# Design review: a nanobody against TerB

The target is the tellurite resistance protein TerB.

Target sequence: MAGVCAGSPDRNRPDRKKKDEEMSFTDWLKRNVTEARDTMNAEITKFKSKDFLEAVVAGCVLVAYADGNITPEEKQKMMGYMKTSDQLKFFEQGDIIKLFQSYVEKFDFDPTIGTGEVMQVIGKFKGKPQAQLIVRVCCAIGAADGDFSAPEQAVVRRMCSELGLTPSDFGL

Starting nanobody, numbered sequentially like the target: QLQLVESGGGLVQAGGSMRLSCAASRNIVSYMIGWHRQAPGKQRELVAKILLMFTGYADSVKGRFTISRDNTKNTVYLQMNSLKVEDTAVYYCAAERKIHGEEYWGQGTQVTVSS

This is the structural model for those sequences.
Amino acid sequence: MAGVCAGSPDRNRPDRKKKDEEMSFTDWLKRNVTEARDTMNAEITKFKSKDFLEAVVAGCVLVAYADGNITPEEKQKMMGYMKTSDQLKFFEQGDIIKLFQSYVEKFDFDPTIGTGEVMQVIGKFKGKPQAQLIVRVCCAIGAADGDFSAPEQAVVRRMCSELGLTPSDFGL
Amino acid sequence: QLQLVESGGGLVQAGGSMRLSCAASRNIVSYMIGWHRQAPGKQRELVAKILLMFTGYADSVKGRFTISRDNTKNTVYLQMNSLKVEDTAVYYCAAERKIHGEEYWGQGTQVTVSS
């Protein structure tokens, strides 16, 4: 190990200027454009329904709880992401809020019950075009802070199994 | 510690193509990976980012550059097509997990586009 320095995460980090400071993945998408986001939004418009919205919100809550219970602060942050999400902008915010709260309550009561109900709700879409879109939207919302943890990856793999989907199609 | 090593840089004529590789020392699925570049005397700029299947590009490279990943090799690529002299820079790979405050950088690879 030639050139061993003090064990800091920024050991190989080049000098960078203030204007180059970190942007969230969401901020990057807003400022620098991603065609995957625009295509996904067009597909959501095509398939919007209350059952689709429930499946997406349920899946997002399952992903959020992947690492165990979440704090009230994390719940508020997740609700904020969903309410301002480009992916959910075509739905009534009252519906999003009600569904989110309903699934959060189920998971807070018993994660096994919450998980079972999510799998039942998303499973209605197995073999349908909406199945891929549900997983893609859950990934987009769950990754809004620029991270997608190993527990969250495991949850998405379970969703893929329930829906008959291939995890590598989602970058897993 | 996550280590990142860039490769694939060199000299290329304008209009040409080049692929950069960023090899990681371990699994990087949970990381947001970005390609950055810094031309002499200029500020470093973000070129492309990838997380899962989601990608984003700077306007200056949109439609010419493609970021991709191969998780079996712990590697992220930057395919650069229709190269311009203005693309001349040192290209850096960076990996970050914002929630954990983690940020790692490679040492860079030189790309020189001649007219």
């Amino acid at each position: 190990m030639a050139g061993v320095c003090a064990g800091s995460p920024d050991r190989n980090r080049p000098d960078r200027k203030k204007k180059d400071e970190e942007m969230s993945f969401t901020d990057w998408l807003k400022r620098n454009v991603t065609e995957a986001r625009d295509t996904m939004n067009a597909e959501i418009t095509k398939f919007k329904s209350k059952d689709f919205l429930e499946a997406v919100v349920a899946g997002c809550v399952l992903v959020a709880y992947a690492d165990g219970n979440i704090t009230p602060e994390e719940k508020q942050k997740m609700m904020g992401y969903m309410k301002t999400s480009d992916q959910l902008k075509f739905f009534e915010q009252g519906d999003i809020i009600k569904l989110f709260q309903s699934y959060v309550e189920k998971f807070d009561f018993d994660p096994t019950i919450g998980t079972g109900e999510v799998m039942q709700v998303i499973g209605k879409f197995k073999g349908k075009p909406q199945a891929q879109l549900i997983v893609r939207v859950c990934c987009a919302i769950g990754a809004a802070d620029g991270d997608f943890s190993a527990p969250e990856q495991a949850v998405v793999r379970r969703m893929c199994s329930e829906l008959g989907l291939t995890p590598s199609d989602f970058g897993l | 510690q996550l280590q990142l090593v860039e490769s694939g840089g060199g000299l290329v004529q304008a209009g040409g193509s080049m692929r950069l590789s960023c090899a990681a020392s371990r699994n990087i699925v949970s990381y947001m990976i970005g390609w950055h570049r810094q031309a002499p005397g200029k500020q470093r700029e973000l070129v492309a980012k990838i997380l899962l299947m989601f990608t984003g590009y700077a306007d200056s490279v949109k439609g010419r550059f493609t970021i991709s990943r191969d998780n079996t090799k712990n590697t992220v690529y930057l395919q650069m097509n229709s190269l311009k002299v203005e693309d001349t820079a040192v290209y850096y790979c960076a990996a970050e997990r914002k929630i954990h405050g983690e940020e790692y950088w490679g040492q860079g690879t030189q790309v020189t586009v001649s007219s």

Every structure and change in binding described here is computed, not measured.

## Trial 1: p.Ala58Ile

Binder Ala58, in CDR2, has no consistent contact with TerB. In the p.Ala58Ile variant, predicted recognition is about equal to that of the start, which remains the working design. Ile58 only grazes target Asn32, probably burying too little surface to matter. Binder His100 loses its hydrogen bond to target Asp147 without evident cost.

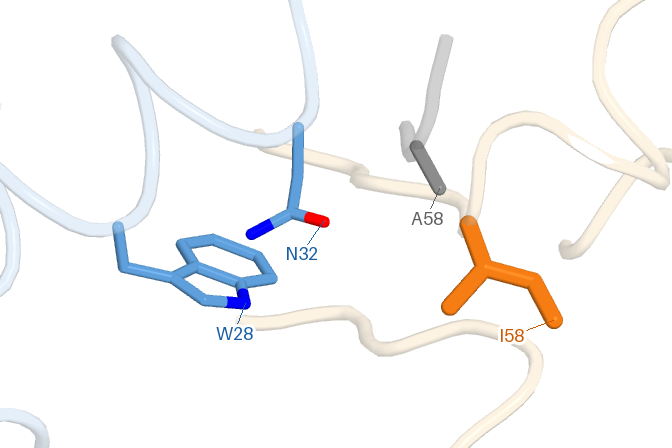
p.Ala58Ile with target Trp28 and Asn32: old side chain gray, new one orange, target residues blue. These views use one predicted model apiece and draw its polar contacts as dashes; a bond that most other predictions lack is treated as absent in the text.

## Trial 2: p.Leu52Val

Leu52, in CDR2, rests against target Cys139 and Phe148. The p.Leu52Val complex is predicted to hold together far less tightly than that of the working design. No reliable binding geometry emerges; the shorter, beta-branched valine may fail to reach this hydrophobic patch.

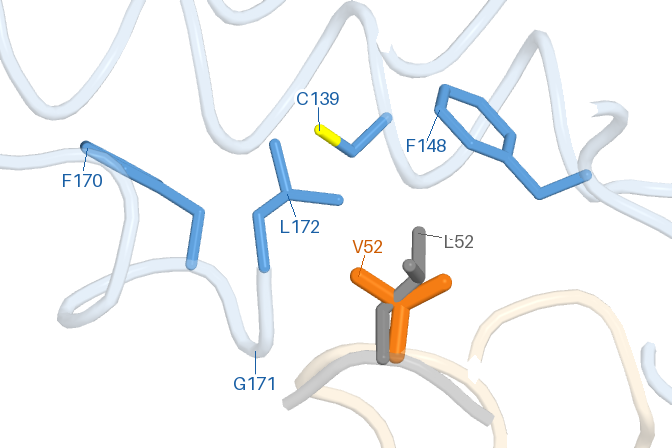
p.Leu52Val overlaid on the earlier pose, near target Cys139 and Phe148.

## Trial 3: p.Gly56Phe

Gly56, in CDR2, just brushes target Trp28. After p.Gly56Phe, predicted affinity is about the same, so glycine stays. The new ring lies against that tryptophan, but the binder shifts, perhaps offsetting the added packing.

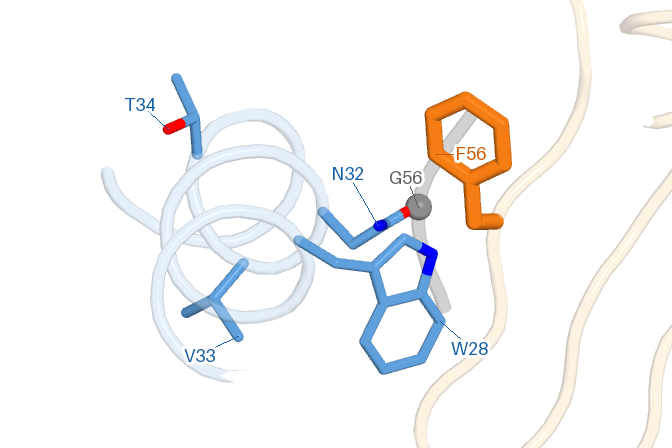
p.Gly56Phe with target Trp28, Asn32 and Val33.

## Trial 4: p.Met53Leu

Met53, in CDR2, lies against target Arg136 and Phe170. The computed call on p.Met53Leu is far worse, and methionine stays. The variant cannot be placed with confidence. Leucine is also hydrophobic, so the site may depend on methionine's flexible, unbranched shape.

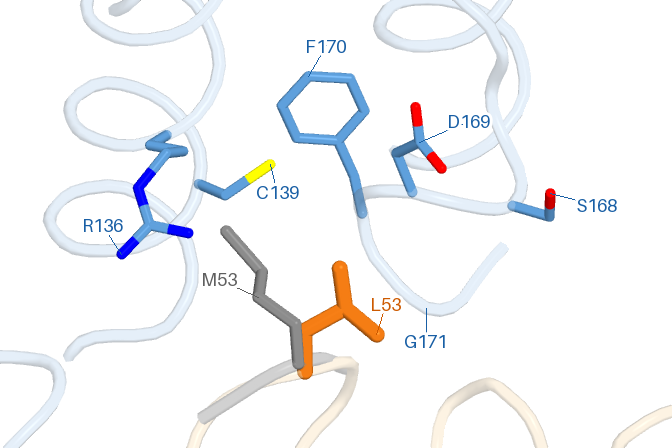
p.Met53Leu overlaid on the earlier pose, near target Arg136 and Phe170.

## Trial 5: p.Tyr104Ile

Tyr104, in CDR3, makes no lasting target contact. Relative to the working design, p.Tyr104Ile gives a roughly equivalent predicted binder and is not kept. Although the pose moves, isoleucine finds no partner either, which likely explains the indifference.

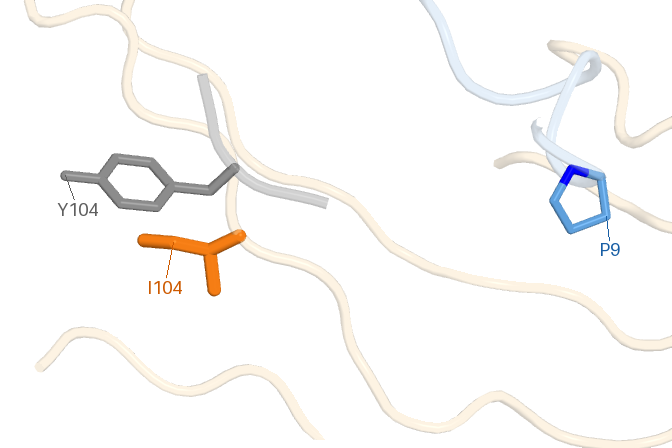
p.Tyr104Ile with target Pro9.

## Trial 6: p.Ser30Arg and p.Lys98Phe

Ser30, in CDR1, skims target Phe148 and Gln153, while Lys98, in CDR3, grazes target Gly146. The double variant is expected to bind far less strongly and is dropped. Its placement is uncertain. Either bulky replacement could crowd the target loop around Gly146 and Phe148, but their effects cannot be separated.

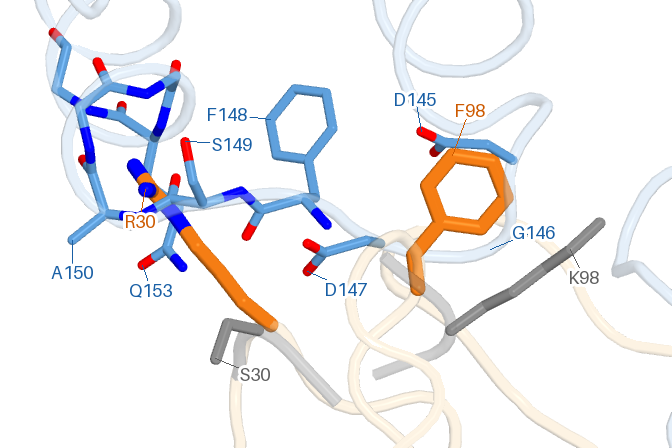
p.Ser30Arg and p.Lys98Phe overlaid on the earlier pose, near target Gly146, Phe148 and Gln153.

## Trial 7: p.Ile99Lys

Ile99, in CDR3, sets a hydrophobic side chain against acidic target Asp145. In the p.Ile99Lys variant, predicted recognition improves, and this becomes the working design. Lysine preserves the packing and adds a salt bridge to that aspartate, the likely source of the gain. Binder Ser30 also gains a backbone hydrogen bond with target Phe148, and binder Arg44 meets target Pro14.

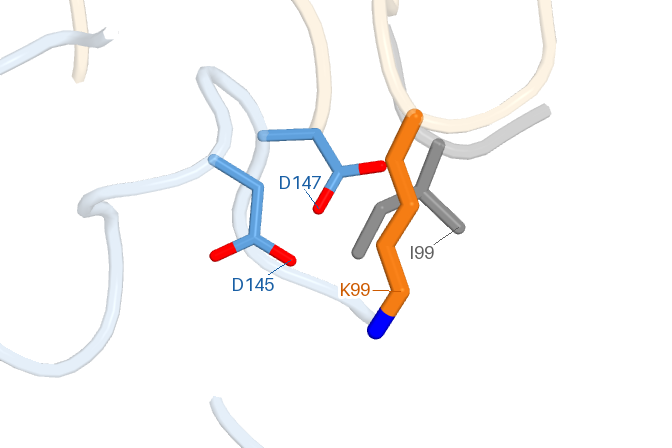
p.Ile99Lys with target Asp145 and Asp147.

## Trial 8: p.Phe54Lys

Phe54, in CDR2, nestles among target Phe25, Leu29, Met40, Cys139 and Ala140. The p.Phe54Lys complex is modelled as far weaker, so phenylalanine stays. No dependable pose results, plausibly because burying a charge among nonpolar residues is costly.

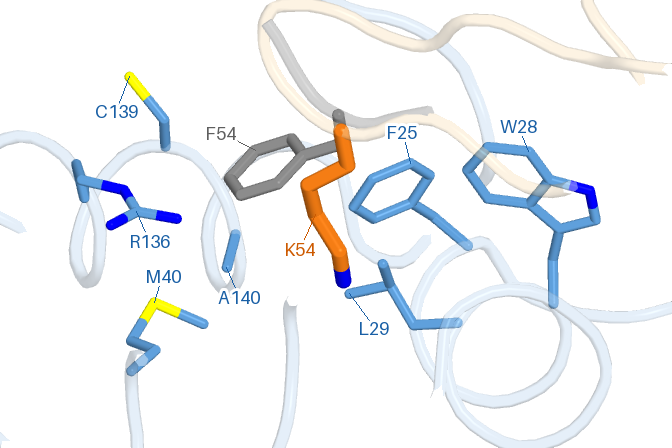
p.Phe54Lys overlaid on the earlier pose, near target Phe25, Leu29, Met40, Cys139 and Ala140.

## Trial 9: p.Leu51Met and p.Gly56Asp

In CDR2, Leu51 contacts target Phe25 and Gly146, and Gly56 lightly touches target Trp28, Asn32 and Val33. After both mutations, predicted affinity is higher, and the pair joins the working design.

In a shifted pose, Met51 reaches target Trp28, Ala143 and Asp147. Asp56 packs against and hydrogen-bonds to target Trp28 and forms a salt bridge with Arg31, although the target's like-charged Glu35 is close. Binder Phe54 gains target Trp28, Asn32 and Val33, while binder Ser30 loses its backbone bond and Arg44 leaves target Arg16. Better packing and charge pairing may both contribute; neither mutation is tested alone.

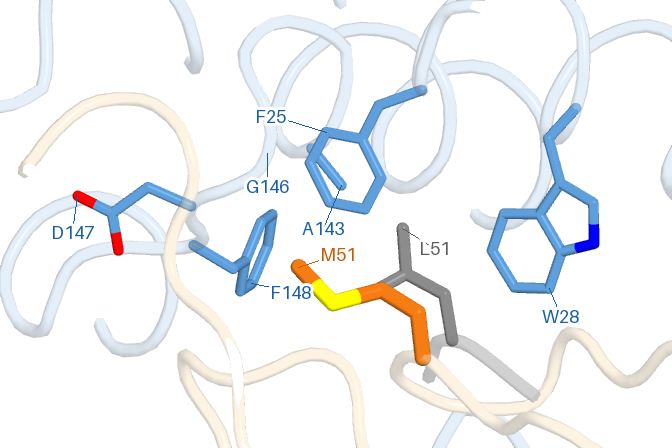
p.Leu51Met with target Phe25, Trp28, Ala143 and Asp147.

## Trial 10: p.Met32Phe and p.Glu96Lys

Met32, in CDR1, leans on target Phe25 and Trp28, and Glu96, in CDR3, meets the same phenylalanine. The computed call on the pair is far worse, and neither is kept. With no trustworthy geometry, the cause stays open: the rigid ring could crowd the target's aromatics, or the charge reversal could unsettle CDR3.

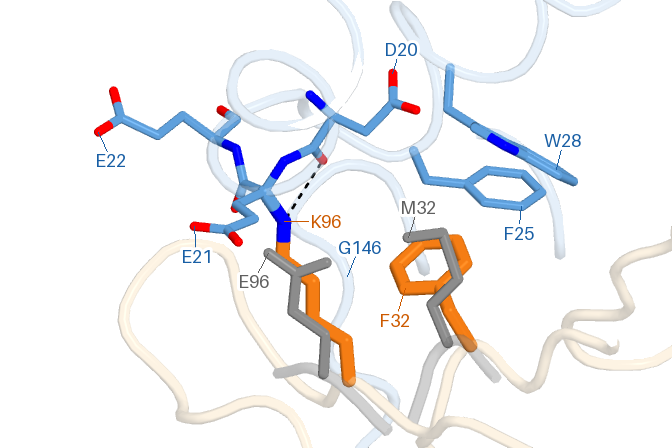
p.Met32Phe and p.Glu96Lys with target Glu22, Phe25 and Trp28.

## Trial 11: p.Lys98Val

Binder Lys98 now lies against target Phe25. Relative to the working design, p.Lys98Val makes an approximately equivalent predicted binder, so lysine stays. Valine only brushes target Gly146, and the pose shifts, separating binder Phe54 from target Trp28 and Asn32. The charge at position 98 appears dispensable.

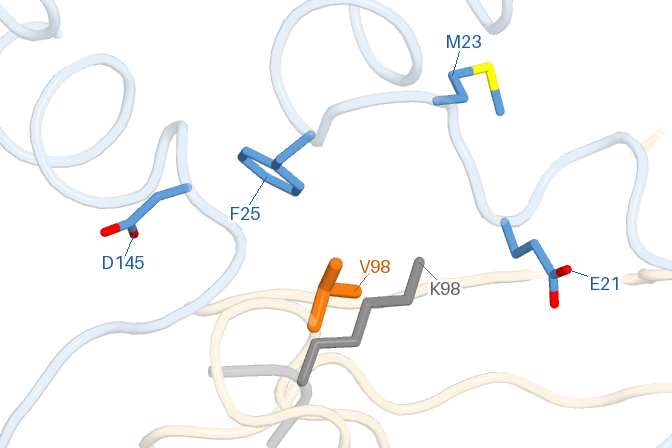
p.Lys98Val with target Glu21, Met23, Phe25 and Asp145.

## Trial 12: p.His100Lys

His100, in CDR3, packs against and hydrogen-bonds to target Asp147. The p.His100Lys variant is expected to bind more strongly and becomes the working design. Yet lysine scarcely touches that aspartate, the pose moves, and binder Phe54 loses target Val33. The contacts do not explain the gain, though longer-range attraction to the acidic loop is possible.

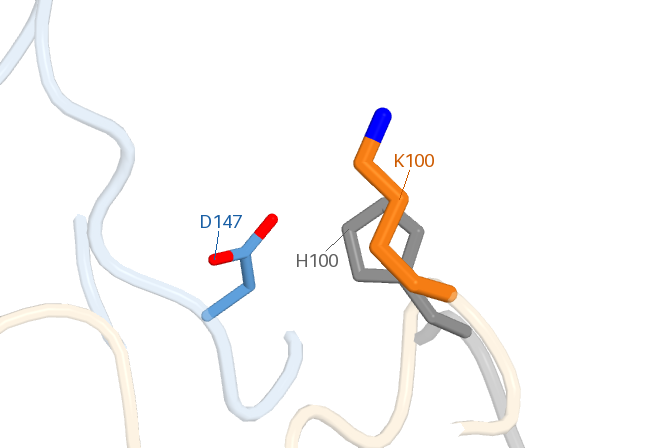
p.His100Lys with target Asp147.

## Trial 13: p.Met53Ile and p.Phe54Leu

Binder Met53 contacts target Arg136 and Phe170; neighbouring Phe54 contacts target Trp28, Asn32, Arg136, Cys139 and Ala140. In the double variant, predicted recognition is far poorer, and both mutations are dropped. No convincing pose emerges. Neither can be blamed alone, but the result suggests that hydrophobicity without the matching shape is insufficient here.

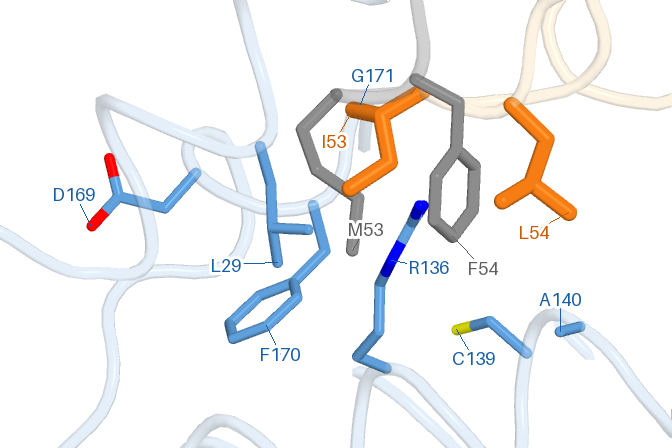
p.Met53Ile and p.Phe54Leu with target Arg136, Cys139, Ala140 and Phe170.

## Trial 14: p.Ser30Glu

Binder Ser30 now hydrogen-bonds to target Gln153 and, through both backbone and side chain, to the backbone of target Phe148. The p.Ser30Glu complex is predicted to be far less tight, so serine stays. Glutamate rests on target Phe148 and Ser149 without those bonds. As the pose shifts, binder Arg97 loses its salt bridge to target Asp147, and binder Lys98 its backbone bond to target Gly146. Glutamate is probably too long, and its charge may repel the acidic loop.

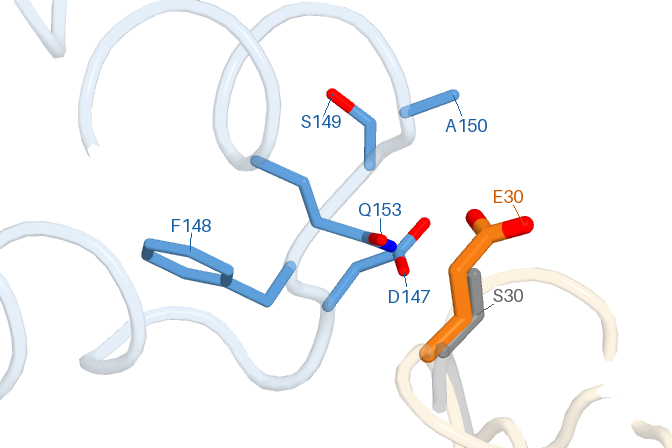
p.Ser30Glu with target Phe148, Ser149 and Gln153.

## Trial 15: p.Ser30Lys and p.Thr55Asp

Binder Ser30 bonds to target Phe148 and Gln153, while Thr55, in CDR2, skims target Trp28 and Asn32. After both mutations, predicted affinity is far lower, and neither is kept. The binding geometry is unresolved. Poor tolerance of long side chains at position 30 would fit all its variants, although Asp55 may contribute.

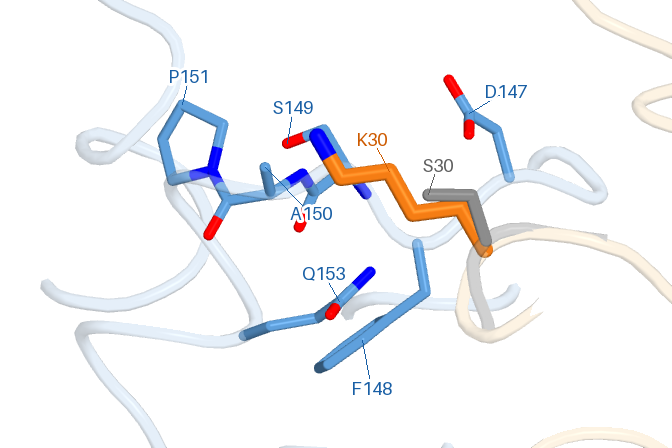
p.Ser30Lys overlaid on the earlier pose, near target Phe148 and Gln153.

## Trial 16: p.Lys99Arg

Binder Lys99 forms salt bridges with target Glu74 and Asp145 and lies against Asp145 and Asp147. Relative to the working design, p.Lys99Arg makes a poorer predicted binder, so lysine stays. Arginine retains the aspartate contacts and adds a backbone hydrogen bond to target Asp145, but loses Glu74. In the shifted pose, binder Phe54 regains target Val33, while binder Arg97 loses its bridge to target Asp147. Lysine's compact charged tip seems to suit this acidic cluster better.

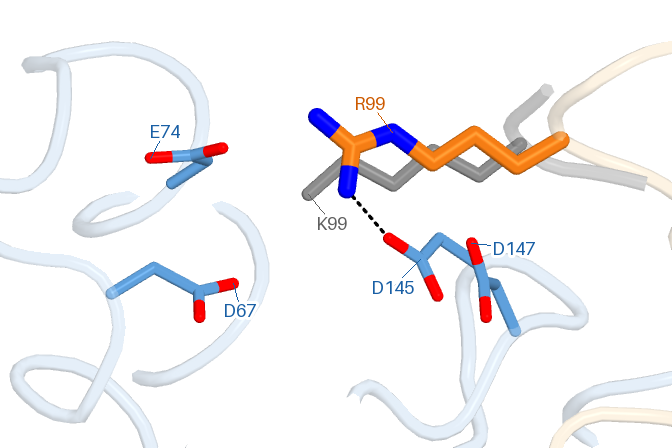
p.Lys99Arg with target Glu74, Asp145 and Asp147.

## The resulting design and what TerB wants

The best design in this series carries p.Leu51Met, p.Gly56Asp, p.Ile99Lys and p.His100Lys. It is predicted to bind far better than the start, with moderate confidence in the modelled interface.

Final sequence: QLQLVESGGGLVQAGGSMRLSCAASRNIVSYMIGWHRQAPGKQRELVAKIMLMFTDYADSVKGRFTISRDNTKNTVYLQMNSLKVEDTAVYYCAAERKKKGEEYWGQGTQVTVSS

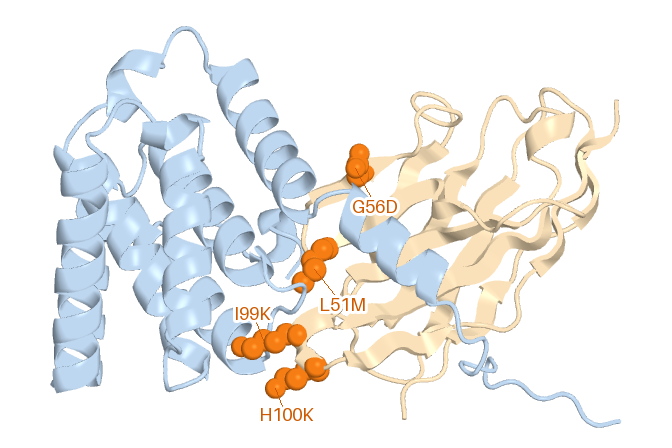
The final complex, with TerB pale blue, the nanobody pale orange and side chains that differ from the start as orange spheres.

The predictions favor a closely fitted hydrophobic CDR2, with Leu52, Met53 and Phe54 against target Arg136, Cys139, Ala140, Phe148 and Phe170. Binder Met51 and Asp56 are favored as a pair around target Trp28 and Arg31. In CDR1, the preference is for small, hydrogen-bonding Ser30 beside target Phe148 and Gln153. In CDR3, it is for positive charge facing target Glu74, Asp145 and Asp147: lysine at 99 and 100, alongside the unvaried Arg97.

The predictions argue against even the conservative swaps tried at binder positions 52 and 53, lysine at 54, long charged residues at 30, arginine at 99, and Phe32 combined with Lys96. Hydrophobic replacements tried alone at 56, 58, 98 and 104 make little predicted difference.